# An antibody Fv against ribosomal protein bL9

The starting design was an antibody Fv set against large ribosomal subunit protein bL9 from Buchnera aphidicola.

Target sequence: MEVILLFKVNKLGESGKIIKVKSGYARNYLIPKGKAILADKKNIESFKAQQVKLKEENISKLIIAKSRAEKVKQIKSITIFSKVGKENKIFGSIGIRDIIKEMSQIGIKINKKEIKLPRGVLRYIGEHQVVFQPHIEICEHFIVNIVEKK

Starting design: VH: QVQLVQSGAEVKETGESLNISCKVSGNLEFGLYVSWVRQMPGNGLEWMGRILPLTGDANYRPSFQGHVTISADKSTSTAYLQWRSLKASDTAMYYCARADLQIGPESGSPWNFAIWGQGTMVTVSS VL: EIVMTQSPLTLPVTPGAPASISCRSSQSLVELDGNIDLDWYLQKPGQSPQLLIYLASNRFSGVPDRFSGSGSGTDFTLKISRVEAEDVGVYYCMQHLSGVDFGQGTRLEIK

Numbering is sequential along each chain. H: marks the heavy chain, L: the light chain, and unprefixed residues belong to the target. All structures and outcomes here came from computational prediction, not from an assay.

The heavy chain rested against L6, F7, G34, I37 and a helix carrying S46, Q50 and L54. The light chain met Y29 and formed salt bridges with K33 and K35.

## Trial 1: F to L at position H:30, T to Y at H:55, L to I at L:97

Before mutation, H:F30 in CDR-H1 packed against L54, H:T55 in CDR-H2 lay on I37, and the backbone of L:L97 in CDR-L3 hydrogen-bonded to K33. Together the mutations were predicted to hurt binding, and the start remained the running best.

The pose shifted. H:L30 now met I37, S46 and F47, H:Y55 bonded to the L38 backbone, and L:I97 kept the K33 bond. H:L52 lost L6 and H:L54 lost S46, which may have outweighed the gains.

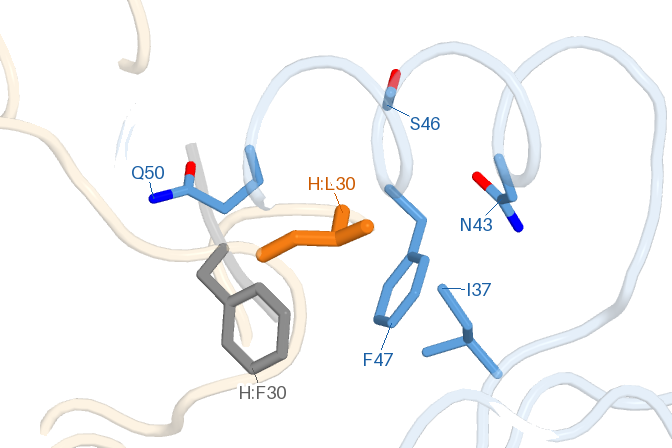
F to L at position H:30 near I37, S46 and F47, with the old binder overlaid on the new pose (old side chain gray, new orange, target residues blue). These views use one predicted model apiece and draw its polar contacts as dashes; a bond that most other predictions lack is treated as absent in the text.

## Trial 2: D to Y at position L:37

L:D37 in CDR-L1 formed a salt bridge with K33. With tyrosine there, the modelled complex seemed more loosely bound, and the mutation was dropped.

L:Y37 hydrogen-bonded to K35, but L:E31 lost its salt bridges to both lysines. One neutral hydrogen bond was probably a poor exchange for that charged network.

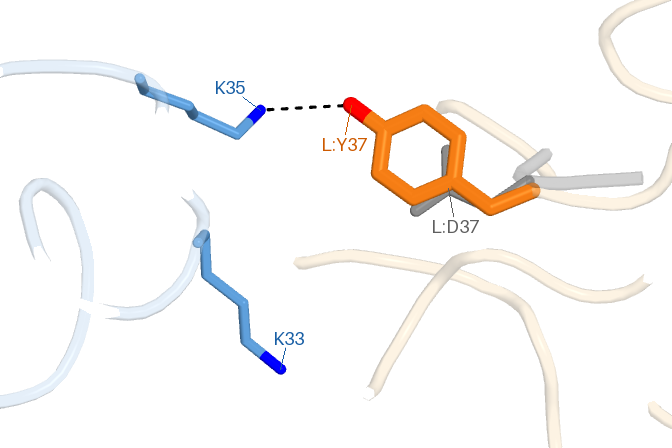
D to Y at position L:37, with K33 and K35.

## Trial 3: L to F at position H:52, D to P at L:37, L to D at L:97

H:L52 in CDR-H2 sat against L6, while L:D37 and the L:L97 backbone both held K33. Under these mutations, predicted affinity fell sharply, and the start was kept.

No reliable pose emerged. A ring may have crowded L6, and proline removed a lysine's charge partner, but the effects could not be separated.

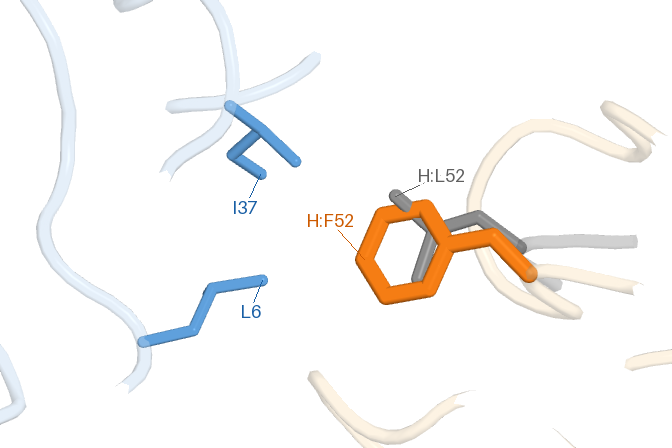
L to F at position H:52, with L6 and I37.

## Trial 4: E to D at position H:29, L to I at H:101, L to F at L:32

H:E29 in CDR-H1 grazed Q50 and L54, H:L101 in CDR-H3 packed against F7, and L:L32 in CDR-L1 lay on Y29. The combination was affinity-neutral in the prediction and was not adopted.

H:D29 made no lasting contact, H:I101 only brushed the F7 region, and L:E31 lost its K33 salt bridge. Meanwhile L:F32 reached both Y25 and Y29, H:N27 bonded to K61, and H:P110 met K35. Gains and losses may have cancelled.

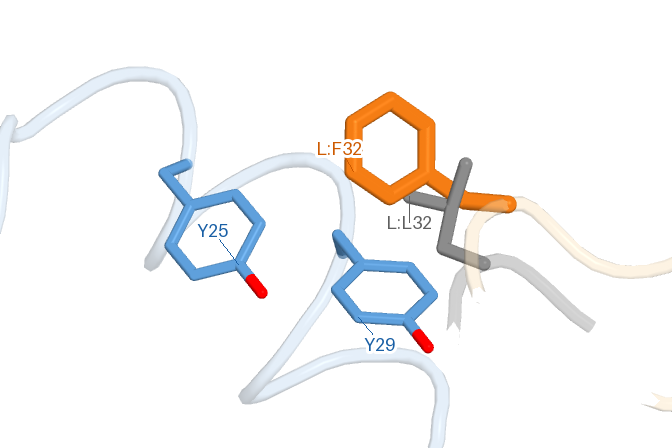
L to F at position L:32, with Y25 and Y29.

## Trial 5: L to T at position H:28, Y to W at H:33, P to S at H:110

In CDR-H1, H:L28 had no consistent contact and H:Y33 rested on G34. H:P110 in CDR-H3 covered F7 and G34. In this variant the predicted interaction was strengthened, and it became the running best.

H:W33 kept the G34 packing and added a hydrogen bond to its backbone. Glycine leaves the main chain exposed, which suits a flat indole with an NH donor. H:S110 still touched F7, H:T28 skimmed L54, N58 and K61, and H:L32 lost F7. Tryptophan was a plausible contributor, but no mutation was tested alone.

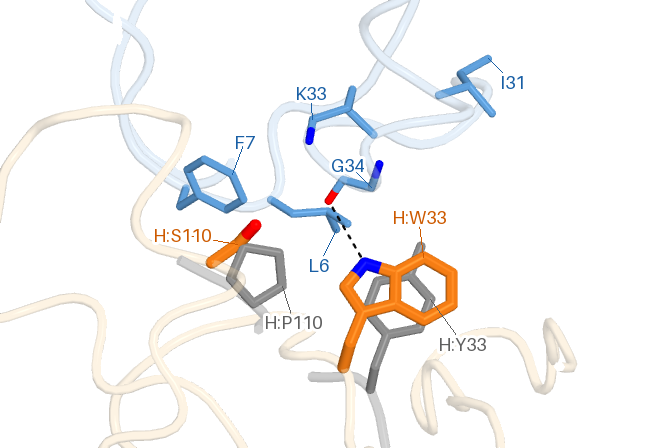
P to S at position H:110 and Y to W at H:33, with F7, K33 and G34.

## Trial 6: G to E at position H:26, E to W at H:29, S to M at H:110

H:G26 in CDR-H1 lightly touched K61, H:E29 grazed Q50 and L54, and H:S110 met F7. Predicted binding deteriorated with the larger side chains, so the trial 5 design stayed.

H:E26 and H:W29 remained marginal, H:M110 still touched F7, and H:T28 gained E57. These contacts did not explain the decline.

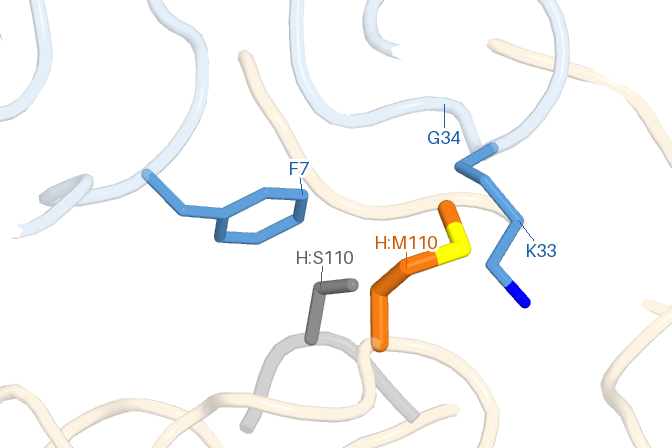
S to M at position H:110, with F7, K33 and G34.

## Trial 7: F to I at position H:30

In the running best, H:F30 lay along the helix against F47, Q50, Q51 and L54. Isoleucine was predicted to help binding, and this variant became the running best.

H:I30 kept the same partners, and H:S107 in CDR-H3 gained packing with K8. A compact, branched side chain may have fitted the helix more comfortably than a ring. Leucine in trial 1 had come with other mutations and a shifted pose, so it offered no clean comparison.

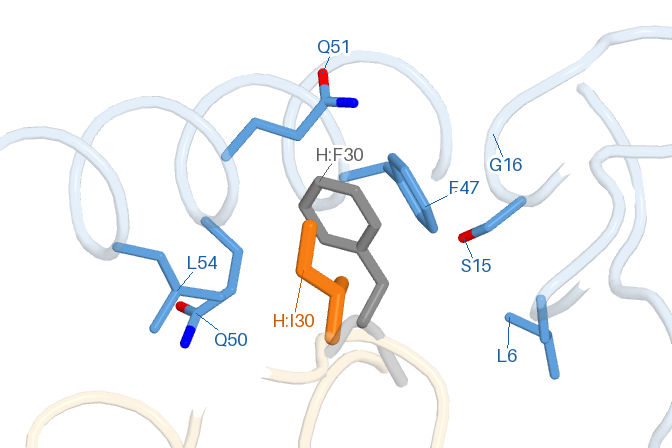
F to I at position H:30, with F47, Q50, Q51 and L54.

## Trial 8: L to S at position H:54, T to S at H:55, G to P at H:108

In CDR-H2, H:L54 packed against S46 and F47, and H:T55 brushed I37 and N43. The backbone of H:G108 in CDR-H3 bonded to K35 and the K8 backbone. With these mutations the modelled complex seemed far more loosely bound, and they were discarded.

The pose could not be placed with confidence. Serine offers little hydrophobic surface to F47, while proline lacks a backbone NH and restricts loop shape. Either could have contributed.

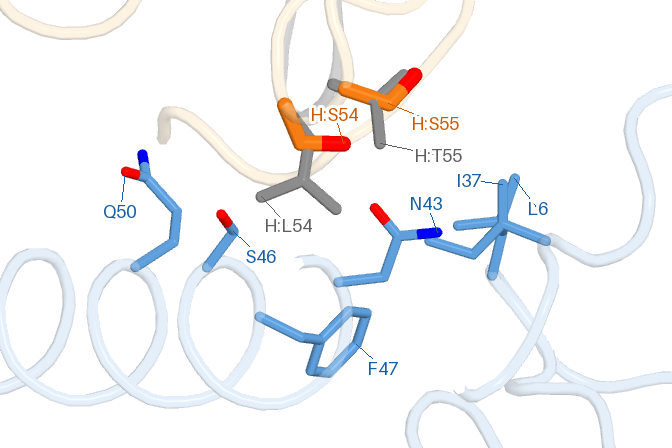
L to S at position H:54 and T to S at H:55, overlaid on the earlier design's pose, with I37, N43, S46 and F47.

## Trial 9: L to W at position H:54, G to D at H:108, L to P at L:32

H:L54 lay on S46 and F47, H:G108 bonded to K8 and K35, and L:L32 rested on Y29. Under this set, predicted affinity moved downward, leaving the trial 7 design in place.

H:W54 spread onto L6, I37 and Q50, and L:P32 retained Y29. However, H:D108 lost the backbone bonds, H:I30 lost Q51, and framework residues H:K74 and H:S75 lost their bonds to S46 and K53. The loop may need glycine's flexibility, or tryptophan may have nudged the helix away.

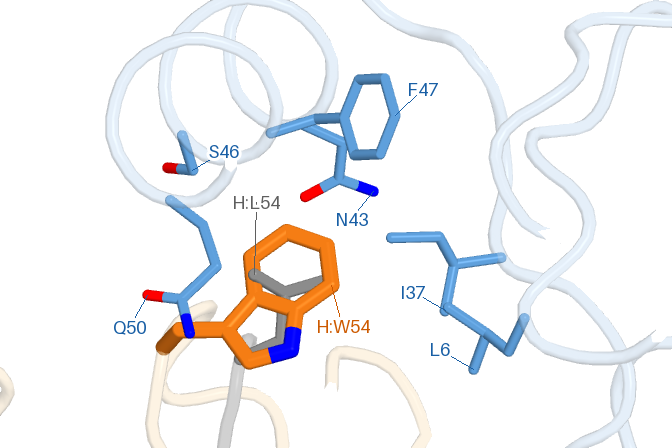
L to W at position H:54, with L6, I37, S46, F47 and Q50.

## Trial 10: L to P at position H:52

H:L52 packed against L6. Proline there was a strongly affinity-reducing change in the prediction and was not kept.

No dependable pose was found. Proline may have removed the L6 contact and distorted CDR-H2. This mutation was isolated, and with trial 3 it suggested a position that tolerated little change.

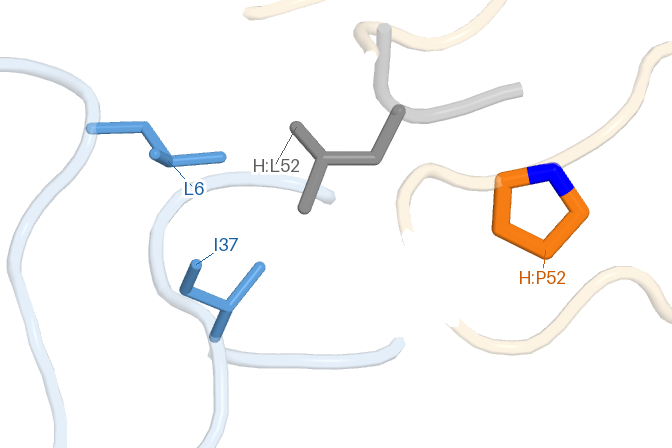
L to P at position H:52, with L6 and I37.

## Trial 11: L to Q at position H:101

H:L101 leaned on F7. In the glutamine variant the predicted interaction was preserved, and the running best did not change.

H:Q101 kept F7 and bonded to the L6 backbone, while H:S107 lost its K8 packing and H:G108 its K35 bond. Glutamine's methylenes could apparently stand in for leucine, with its amide perhaps offsetting the losses.

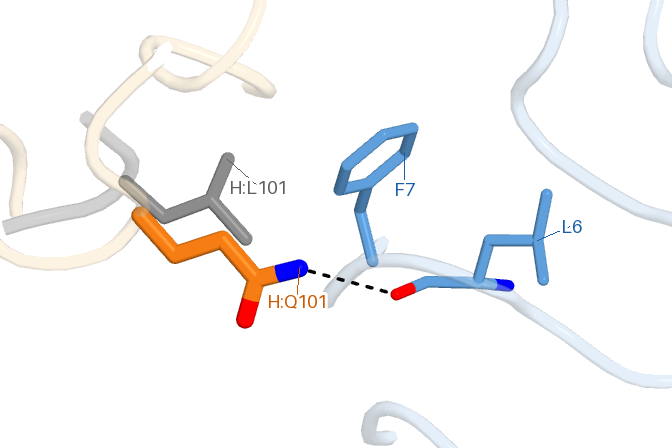
L to Q at position H:101, with L6 and F7.

## Trial 12: D to E at position L:33

L:D33 in CDR-L1 formed a salt bridge with K35. Predicted binding held steady with glutamate, and aspartate was retained.

The longer side chain left K35 to bond with Y25 and pack against Y29. L:E31 lost its K35 bridge and K33 packing, and H:S107 lost its K8 packing. The tyrosine contacts may have compensated, and with the K33 bridges intact, pairing with K35 looked replaceable.

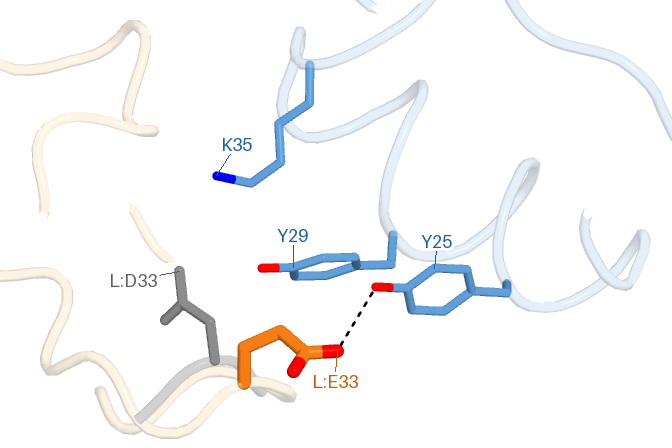
D to E at position L:33, with Y25, Y29 and K35.

## Trial 13: T to I at position H:55

H:T55 made glancing contact with I37 and N43. Isoleucine was not predicted to change binding appreciably, so threonine stayed.

H:I55 packed against I37, while H:S107 again lost its K8 packing. Extra hydrophobic contact at this probably peripheral spot seemed to add little.

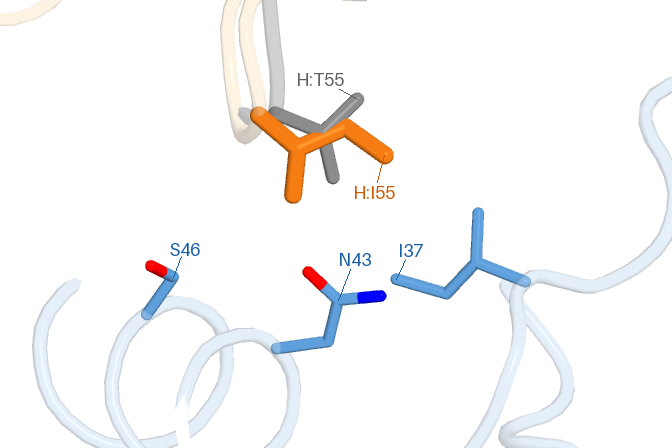
T to I at position H:55, with I37, N43 and S46.

## Trial 14: L to I at position L:32

L:L32 rested on Y29. With isoleucine, the modelled complex seemed about as tightly bound, and leucine was kept.

L:I32 also packed against Y29, as phenylalanine and proline had, suggesting loose shape requirements. The H:S107 packing with K8 vanished again without apparent cost, making it a doubtful explanation for trial 7.

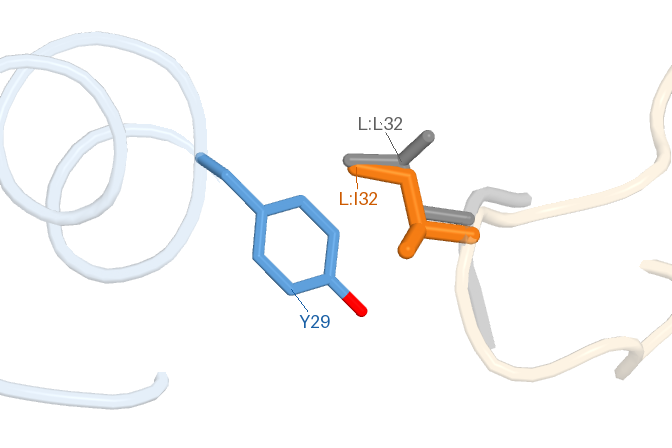
L to I at position L:32, with Y29.

## The final design

The overall best was the trial 7 design, carrying L to T at position H:28, F to I at H:30, Y to W at H:33 and P to S at H:110. It was predicted to bind better than the start, with moderate confidence in its interface.

Final design: VH: QVQLVQSGAEVKETGESLNISCKVSGNTEIGLWVSWVRQMPGNGLEWMGRILPLTGDANYRPSFQGHVTISADKSTSTAYLQWRSLKASDTAMYYCARADLQIGPESGSSWNFAIWGQGTMVTVSS VL: EIVMTQSPLTLPVTPGAPASISCRSSQSLVELDGNIDLDWYLQKPGQSPQLLIYLASNRFSGVPDRFSGSGSGTDFTLKISRVEAEDVGVYYCMQHLSGVDFGQGTRLEIK

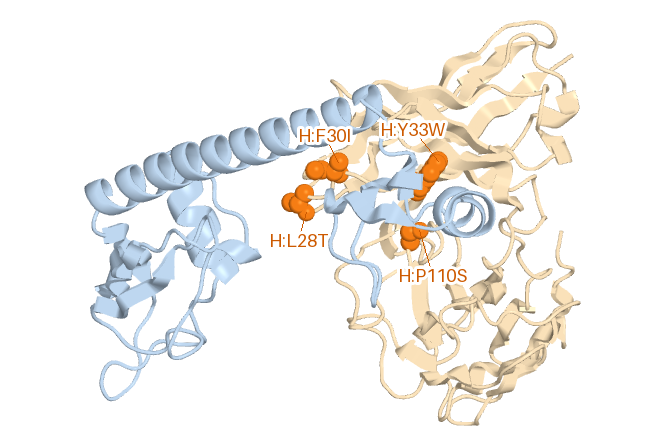
The whole final complex, target pale blue and binder pale orange, with side chains that differ from the start as orange spheres.

## What the target wants from a binder

The predictions favored aliphatic packing from the heavy chain: isoleucine at H:30 against the F47 to L54 helix face, and leucine at H:52 against L6. They also favored designs with leucine at H:54 on S46 and F47, tryptophan at H:33 over G34, glycine at H:108 beside K8 and serine at H:110 on F7, although these positions were changed only in combinations.

On the light chain, they favored acidic partners for K33, particularly aspartate at L:37, supported by L:E31. There was more latitude at H:55, H:101, L:32 and L:33, where single substitutions left predicted binding about level.

The clearest things to avoid were proline at H:52 and tyrosine at L:37. Combinations that replaced H:L54 and H:G108, or added bulk at H:26, H:29 and H:110, were also disfavored.